Redesigning a two-helix minibinder against a bacterial nucleoid-associated protein

Target, nucleoid-associated protein ENQ53_01775 (possibly one domain of it): MSRQFGNLIKQAQALQERMLKFQQELDAKEFEGQSGGGLVKAVVNGKLMLLSLNISKDAITPDDPEMLEDLIFAAIKSAQEKAANTIKEEMNKITGGMGINLPGMF
Starting binder, 93 residues: GSRSSRRRERLEERLVKLIILALFLYNMYLEAKDTYNDARKSYEEMKDDGDYSDRLKKIAFELYKRAEDRFNGAYRSLMKVIREIEKVAEELS

A model of the two together, with the target as the first chain:
């Protein structure tokens, strides 16, 4: 077994470890979005799953339930956009050294 | 090593990295496909149901289209890496 083969194995293991760490960080990362100046706050993870939703009493207008629905969706959408942008940037950092650009992955 | 040997070593290193990246992207593609299929089914069930407001139906449509864009993007990214693997493998042959 040559030293060149051993170096290839080490580099592959290092890349695999970075990709595993990146995946674990996606699951653990939280991204907050807000709407109505903070009346509704949503938190999603790196897989865009909703983790929490906080609705201020001031967001609740019984006469206009569609307003609350819009605020909730806007907060979720804001959180998901932040997550998607961060994931794209971090993935580009990992793949930039490989000479490949992955636009639009998320 | 000679110049030819060093070039082959760099191509082999790149190929291994691309294969690992392709495996990761394949997993993300499968997740995006599942999310897209779920979002599409949910929207299709909602769009003609009179119990949902038009605003909520529009929001569901936007979520469905976002899932579709993510799925298509994951596919394009995976295919880009597969094409690069083919290119490097051809250079090694």
């Amino acid at each position: 077994m040559s030293r060149q083969f051993g170096n290839l194995i080490k580099q592959a293991q290092a890349l695999q470890e970075r990709m595993l760490k990146f995946q674990q960080e996606l699951d653990a990362k939280e991204f907050e979005g807000q709407s109505g100046g903070g009346l509704v706050k949503a938190v999603v993870n790196g897989k865009l799953m909703l983790l929490s939703l906080n609705i201020s009493k001031d967001a609740i207008t019984p006469d206009d339930p569609e307003m609350l629905e819009d605020l909730i969706f806007a907060a979720i959408k804001s959180a998901q956009e932040k997550a998607a942008n961060t994931i794209k940037e971090e993935m580009n950092k990992i793949t930039g050294g490989m000479g490949i650009n992955l636009p639009g992955m998320f | 090593g000679s110049r030819s040997s060093r070039r082959r070593e760099r191509l082999e290193e790149r190929l291994v990295k691309l294969i690992i990246l392709a495996l990761f992207l394949y997993n993300m593609y499968l997740e995006a496909k599942d999310t897209y299929n779920d979002a599409r089914k949910s929207y299709e069930e909602m769009k003609d149901d009179g119990d949902y407001s038009d605003r909520l139906k529009k929001i569901a449509f936007e979520l469905y289209k976002r899932a579709e864009d993510r799925f298509n993007g994951a596919y394009r990214s995976l295919m880009k890496v597969i094409r690069e693997i083919e290119k490097v493998a051809e250079e090694l042959s």

The target site combined helices and loops. One helical stretch ran from Gln4 to Gln23 and offered Leu8, Ala12, Leu15, Met19 and Phe22, with glutamines between them. Glu69, Ile72, Phe73, Met91, Thr95 and Met98 came from other helical parts, and the loop from Ile100 to Phe106 completed the surface. The binder met it with two helices, called helix 1 and helix 2 below. Nothing here was measured: the structures were modelled, and the effect of each change was inferred from how a structure prediction model rated the interface. The parent sequence means the best design so far.

1. The first mutant had glutamate in place of Lys17 and aspartate in place of Glu62, and its predicted effect was neutral, so the parent sequence stayed. On helix 1, Lys17 had rested against target Leu15; on helix 2, Glu62 had touched target Phe73. Both replacements kept those contacts, which fits the flat result. Nearby, binder Arg66 exchanged a salt bridge with target Glu81 for a hydrogen bond to target Gln80.

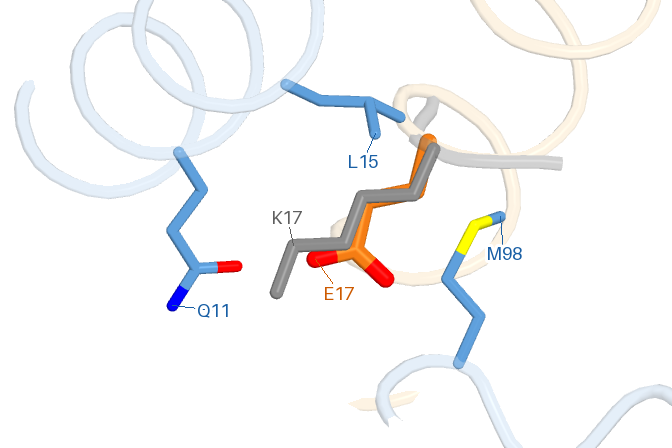
Glutamate in place of binder Lys17, near target Gln11, Leu15 and Met98, with the old side chain gray, the new one orange and the target's residues blue. Only one of the repeated predictions is pictured each time, with dashes for its possible hydrogen bonds; the text follows the consensus of the predictions, so the two can differ.

2. The next mutant combined isoleucine in place of Glu9, lysine in place of Ile20 and proline in place of Glu84. Predicted binding was weaker, and the parent sequence was kept. Glu9 had hydrogen-bonded to target Gln4, Ile20 had sat against target Ala12, Leu15 and Gln16, and Glu84 had made only marginal contact with target Ile100. The model could not place the new side chains reliably. A charged lysine probably suited the Ala12 and Leu15 surface poorly, but the three substitutions were not separated.

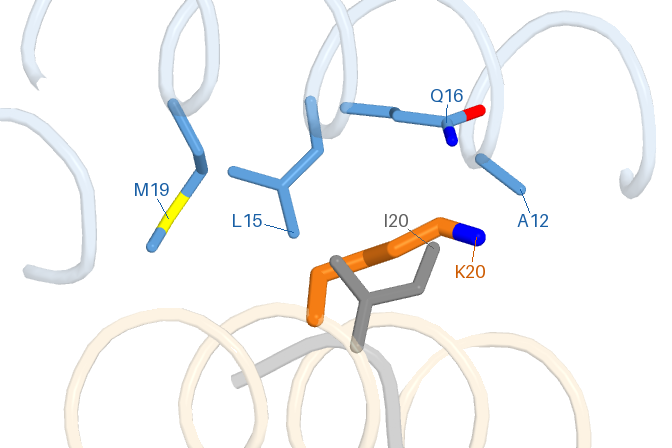
Lysine in place of binder Ile20, near target Ala12, Leu15, Gln16 and Met19.

3. With valine in place of Ile20 and leucine in place of Arg55, the predicted effect was positive, and this mutant became the parent sequence. Val20 kept all three neighbours of Ile20. On helix 2, Arg55 had formed salt bridges with target Glu66 and Asp70; Leu55 instead touched target Glu69 and Ile72. Binder Lys58 also gained a salt bridge with Glu69. The new apolar contact with Ile72 may have helped, though the gain belongs to the pair.

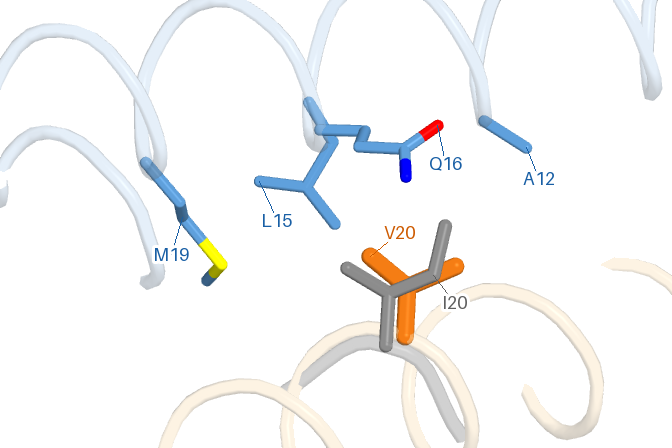
Valine in place of binder Ile20, near target Ala12, Leu15, Gln16 and Met19.

4. Lysine in place of Met28 and phenylalanine in place of Lys80 came next. Predicted binding was stronger, and both substitutions were carried forward. Met28 had touched target Met105 and Phe106, of which Lys28 kept only Phe106. Lys80 had contacted target Ile100 and Asn101 and hydrogen-bonded to the Asn101 backbone; Phe80 gave that up and lay against Ile100 and Pro103. Its apolar ring plausibly suited those two residues, but the pair was tested together.

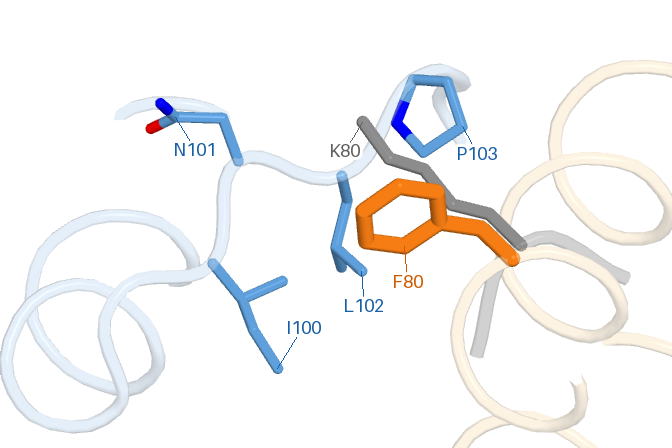
Phenylalanine in place of binder Lys80, near target Ile100, Asn101, Leu102 and Pro103.

5. A single substitution, isoleucine in place of Leu55, left predicted binding about level, so the parent sequence did not change. Leu55 had touched target Glu69 and Ile72, whereas Ile55 kept only Glu69. Binder Arg66 also moved close to target Lys77, which carries the same charge. The two side chains are similar in size and polarity, which may be why so little changed.

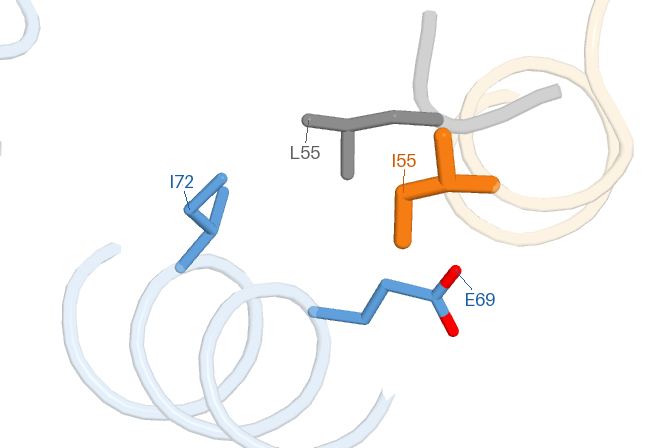
Isoleucine in place of binder Leu55, near target Glu69 and Ile72.

6. This mutant carried valine in place of Glu12 and tryptophan in place of Val20, and the predicted effect was negative; neither was kept. Glu12 had hydrogen-bonded to target Gln4 and touched Leu8, and Val12 retained only Leu8. Trp20 still met Ala12, Leu15 and Gln16, but binder Val16 lost its contact with Leu8. The missing polar partner for Gln4 and the bulk of tryptophan are both possible causes.

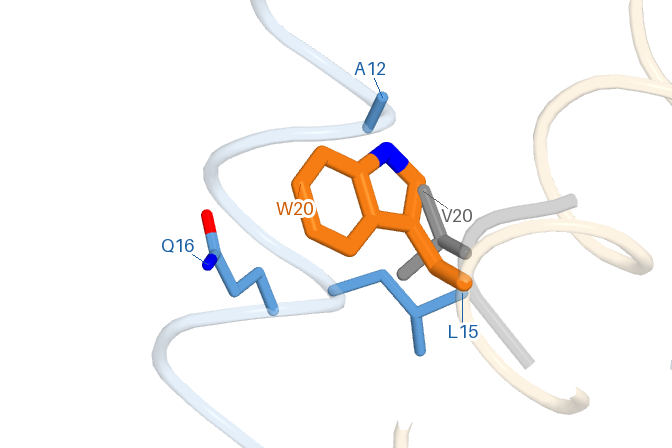
Tryptophan in place of binder Val20, near target Ala12, Leu15 and Gln16.

7. Glutamate in place of Arg14 and leucine in place of Phe24 were tried together, and predicted binding was far weaker than for the parent sequence, which stayed. Arg14 had hydrogen-bonded to the backbone of target Met98, while Phe24 had filled a pocket of target Met19, Phe22, Met91 and Phe106. Neither new side chain could be placed with confidence. Reversing the charge at 14 and removing the ring at 24 may each have contributed.

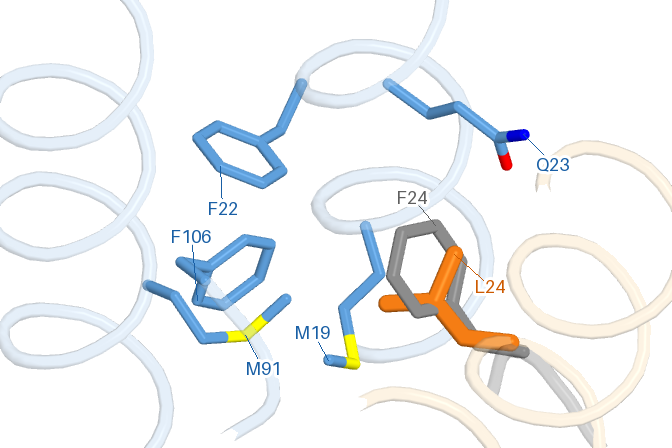
Leucine in place of binder Phe24, near target Met19, Phe22, Gln23, Met91 and Phe106.

8. Here isoleucine in place of Glu13 accompanied leucine in place of Phe24. Predicted binding was weaker, and the parent sequence remained. Ile13 kept the contacts of Glu13 with target Leu8 and Gln11. Leu24 held on to Met19 and reached Met105, but lost Phe22, Met91 and Phe106. Binder Leu25 and Ala74 also lost Phe106. The smaller, non-aromatic side chain probably filled the pocket less well, although Ile13 cannot be excluded.

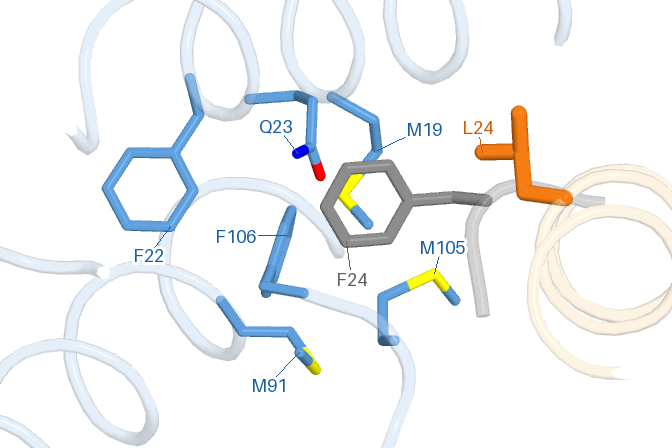
Leucine in place of binder Phe24, near target Met19, Phe22, Gln23, Met91, Met105 and Phe106.

9. Isoleucine in place of Leu21, tested alone, had a roughly neutral predicted effect and was not adopted. Leu21 had touched target Met19, Thr95 and Met98; Ile21 kept Met98, lost the other two and picked up Leu15. One apolar side chain of the same size had replaced another, which is consistent with the small change.

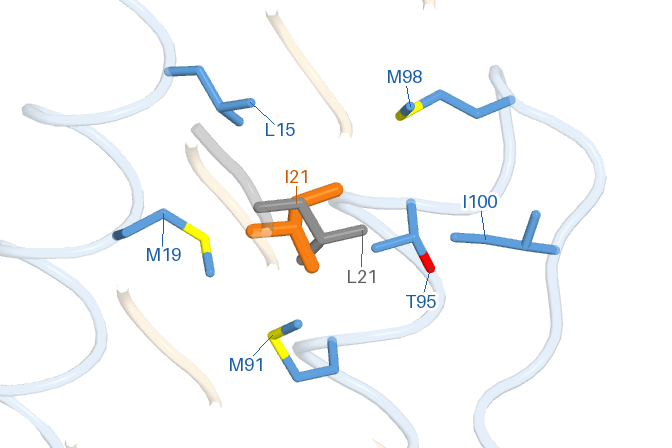
Isoleucine in place of binder Leu21, near target Leu15, Met19, Met91, Thr95, Met98 and Ile100.

10. Tyrosine in place of Phe24 was also a lone substitution, and predicted binding was practically unchanged, so the parent sequence stood. Tyr24 kept Met19, Phe22, Met91 and Phe106 and added a hydrogen bond to target Gln23. The aromatic ring was preserved, which probably explains why this was tolerated; the extra bond brought no clear gain.

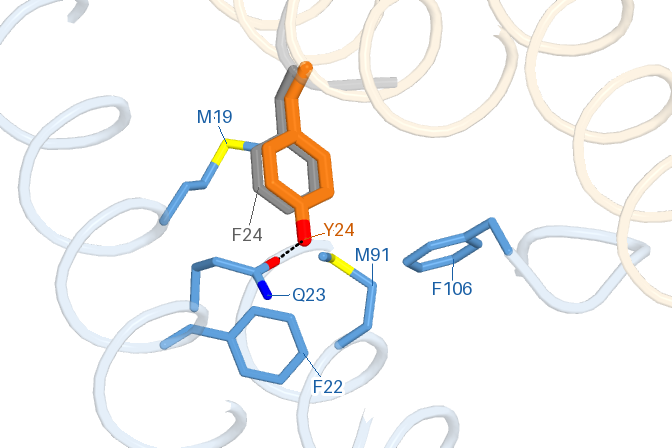
Tyrosine in place of binder Phe24, near target Met19, Phe22, Gln23, Met91 and Phe106.

11. Aspartate in place of Lys28 and tyrosine in place of Phe80 gave a negative predicted effect, and the parent sequence was retained. Tyr80 kept target Ile100 and Pro103. Lys28 had lain against target Phe106, but Asp28 only grazed Lys47 and Met105. Binder Phe24 lost Phe106, and Glu12 lost its hydrogen bond to Gln4. The shorter side chain at 28 is the likelier cause, though the pair was not split.

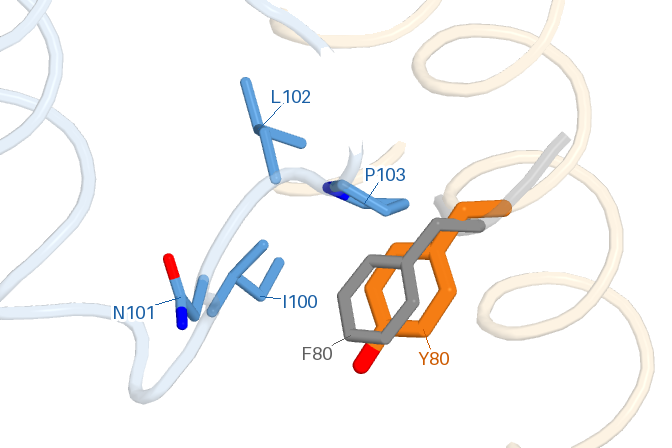
Tyrosine in place of binder Phe80, near target Ile100, Asn101, Leu102 and Pro103.

12. For aspartate in place of Lys17, made alone, predicted binding was stronger, and the mutant became the parent sequence. Lys17 had touched target Leu15 and Met98. Asp17 kept both and added a hydrogen bond to target Gln11, while the backbone of binder Glu13 gained one to the same glutamine. Binder Leu18 and Leu21 lost Met98. The new polar pairing with Gln11 probably outweighed those losses.

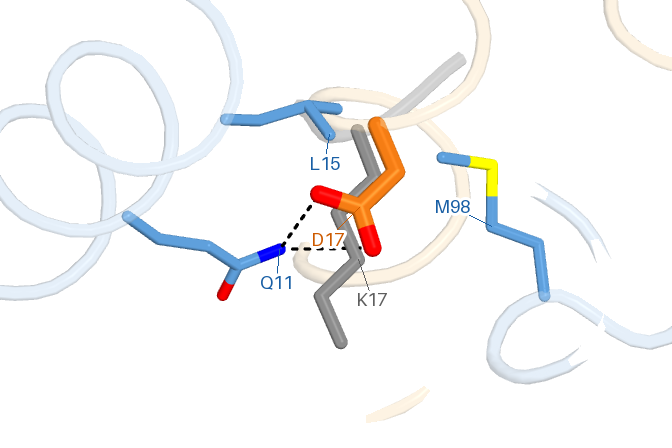
Aspartate in place of binder Lys17, near target Gln11, Leu15 and Met98.

13. Arginine in place of Glu9 and serine in place of Arg14 made predicted binding far weaker, and the parent sequence was kept. Glu9 had rested on target Gln4, which Arg9 scarcely reached. Arg14 had hydrogen-bonded to the Met98 backbone, and Ser14 had no steady target contact. Serine is much smaller than arginine, so the lost bond is a plausible cause, with an unknown share due to position 9.

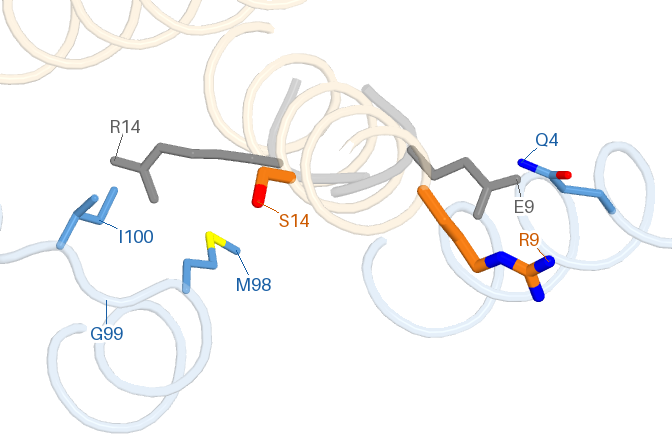
Arginine in place of binder Glu9 and serine in place of Arg14, near target Gln4, Met98, Gly99 and Ile100.

14. Serine in place of Arg14 appeared again, now with histidine in place of Glu13, and the predicted effect was negative; the parent sequence stayed. His13 kept target Leu8 and Gln11 and added a side-chain hydrogen bond to Gln11. Ser14 again lost the bond to the Met98 backbone. With contacts at 13 intact, the loss at 14 looks the likelier reason.

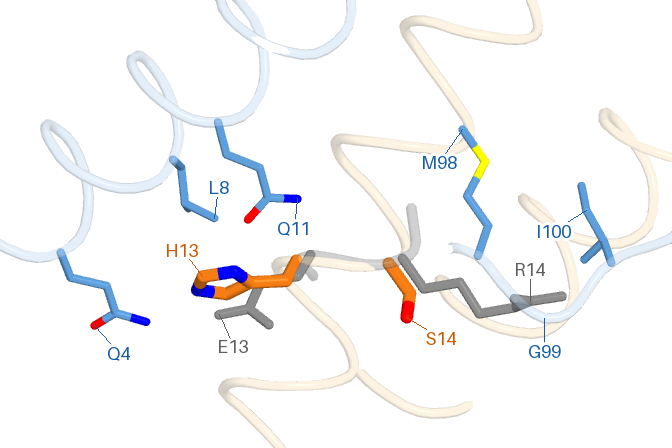
Histidine in place of binder Glu13 and serine in place of Arg14, near target Gln4, Leu8, Gln11, Met98, Gly99 and Ile100.

15. Three substitutions came together: phenylalanine in place of Tyr29, isoleucine in place of Met46 and aspartate in place of Ser77. The predicted effect was positive, and all three entered the parent sequence. Positions 29 and 46 had no steady target contact before or after. Ser77 had touched Leu102 and hydrogen-bonded to the Gly104 backbone; Asp77 bonded to the backbones of Gly104, Met105 and Phe106. That larger polar network may explain the gain, but contributions from 29 and 46 remain possible.

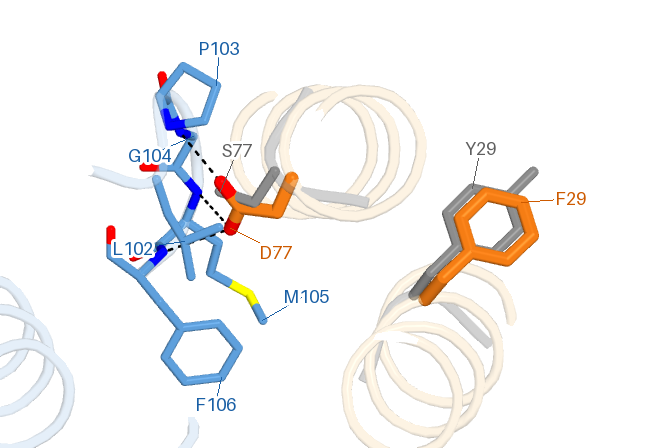
Aspartate in place of binder Ser77 and phenylalanine in place of Tyr29, near target Leu102, Pro103, Gly104, Met105 and Phe106.

16. Serine in place of Glu13 and arginine in place of Lys58 left predicted binding much the same, and neither was adopted. Ser13 lost target Leu8 but kept its backbone hydrogen bond to Gln11 and added one from its side chain. Arg58 kept Phe73 and the salt bridge with Glu69, and gained another with Asp70. Like charge at 58 was preserved, while several neighbouring contacts disappeared, so gains and losses may have balanced.

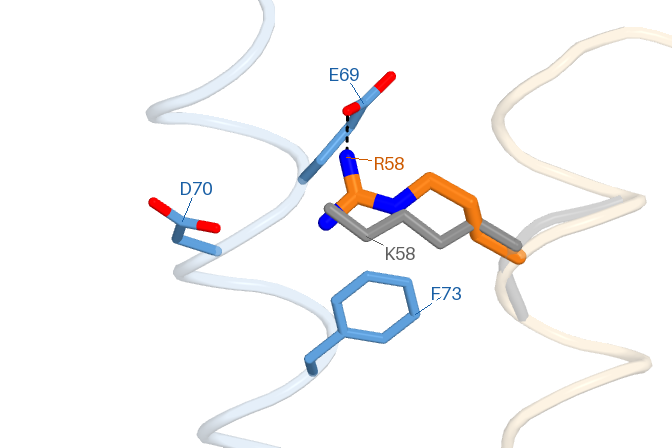
Arginine in place of binder Lys58, near target Glu69, Asp70 and Phe73.

17. Aspartate in place of Leu21, histidine in place of Lys28 and glutamate in place of Asp77 formed the next mutant. Predicted binding was far weaker, and the parent sequence stood. Leu21 had touched Met19, Thr95 and Met98; Lys28 had bonded to Gln23 and touched Met105 and Phe106; Asp77 had held the loop backbone. No new side chain was placed reliably. A charge among the methionines was probably unfavourable, but the three effects cannot be separated.

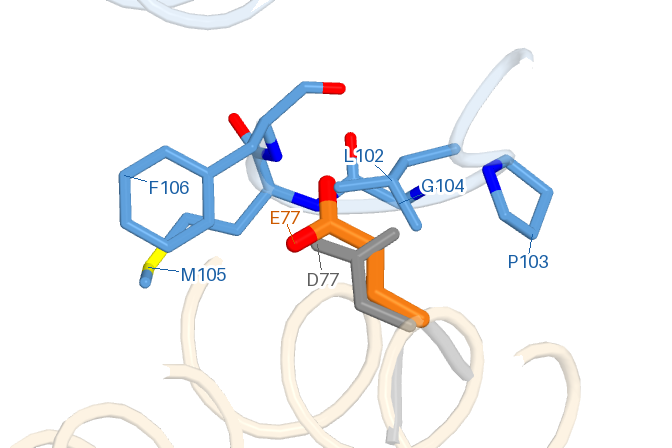
Glutamate in place of binder Asp77, laid onto the earlier design's pose, near target Leu102, Pro103, Gly104, Met105 and Phe106.

The best design overall was therefore the mutant from paragraph 15, whose predicted binding was far stronger than that of the starting binder.

Final binder: GSRSSRRRERLEERLVDLIVLALFLYNKFLEAKDTYNDARKSYEEIKDDGDYSDLLKKIAFELYKRAEDRFNGAYRDLMFVIREIEKVAEELS

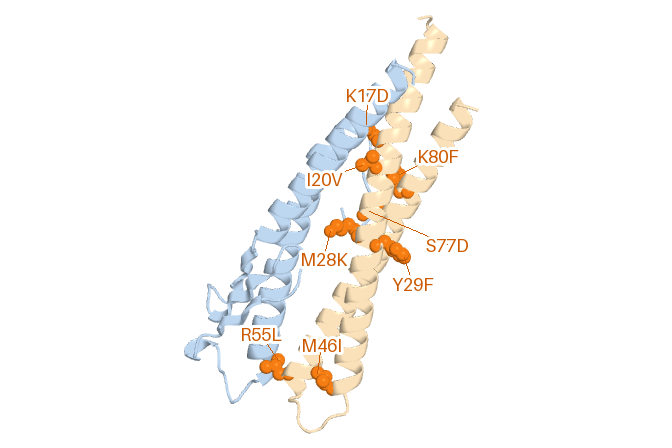
The whole final complex, with the target pale blue, the binder pale orange and the side chains that differ from the start shown as orange spheres.

As for what this target wants, the predictions favor an apolar helix 1 face with polar residues at its edges. Position 24 called for an aromatic ring: phenylalanine and tyrosine did equally well, while leucine appeared only in weaker pairs. Position 21 accepted leucine or isoleucine, and aspartate there belonged to a failed trio. At 20, valine is the sensible choice; lysine and tryptophan both came in weaker combinations. Aspartate at 17, facing Gln11, has the clearest support because it was tested alone.

Arg14 is best left in place, since all three mutants lacking it were predicted weaker, though each carried a second change. Glu9 and Glu12, near Gln4, also deserve caution, on thinner evidence. On helix 2, the predictions favor leucine or isoleucine at 55, a positive charge at 58 facing Glu69, phenylalanine at 80 against Ile100 and Pro103, and aspartate at 77 for the loop backbone. Lysine at 28 was part of a gain, and aspartate and histidine there were parts of losses. The main things to avoid are charge in the apolar centre, loss of the ring at 24 and loss of the arginine at 14.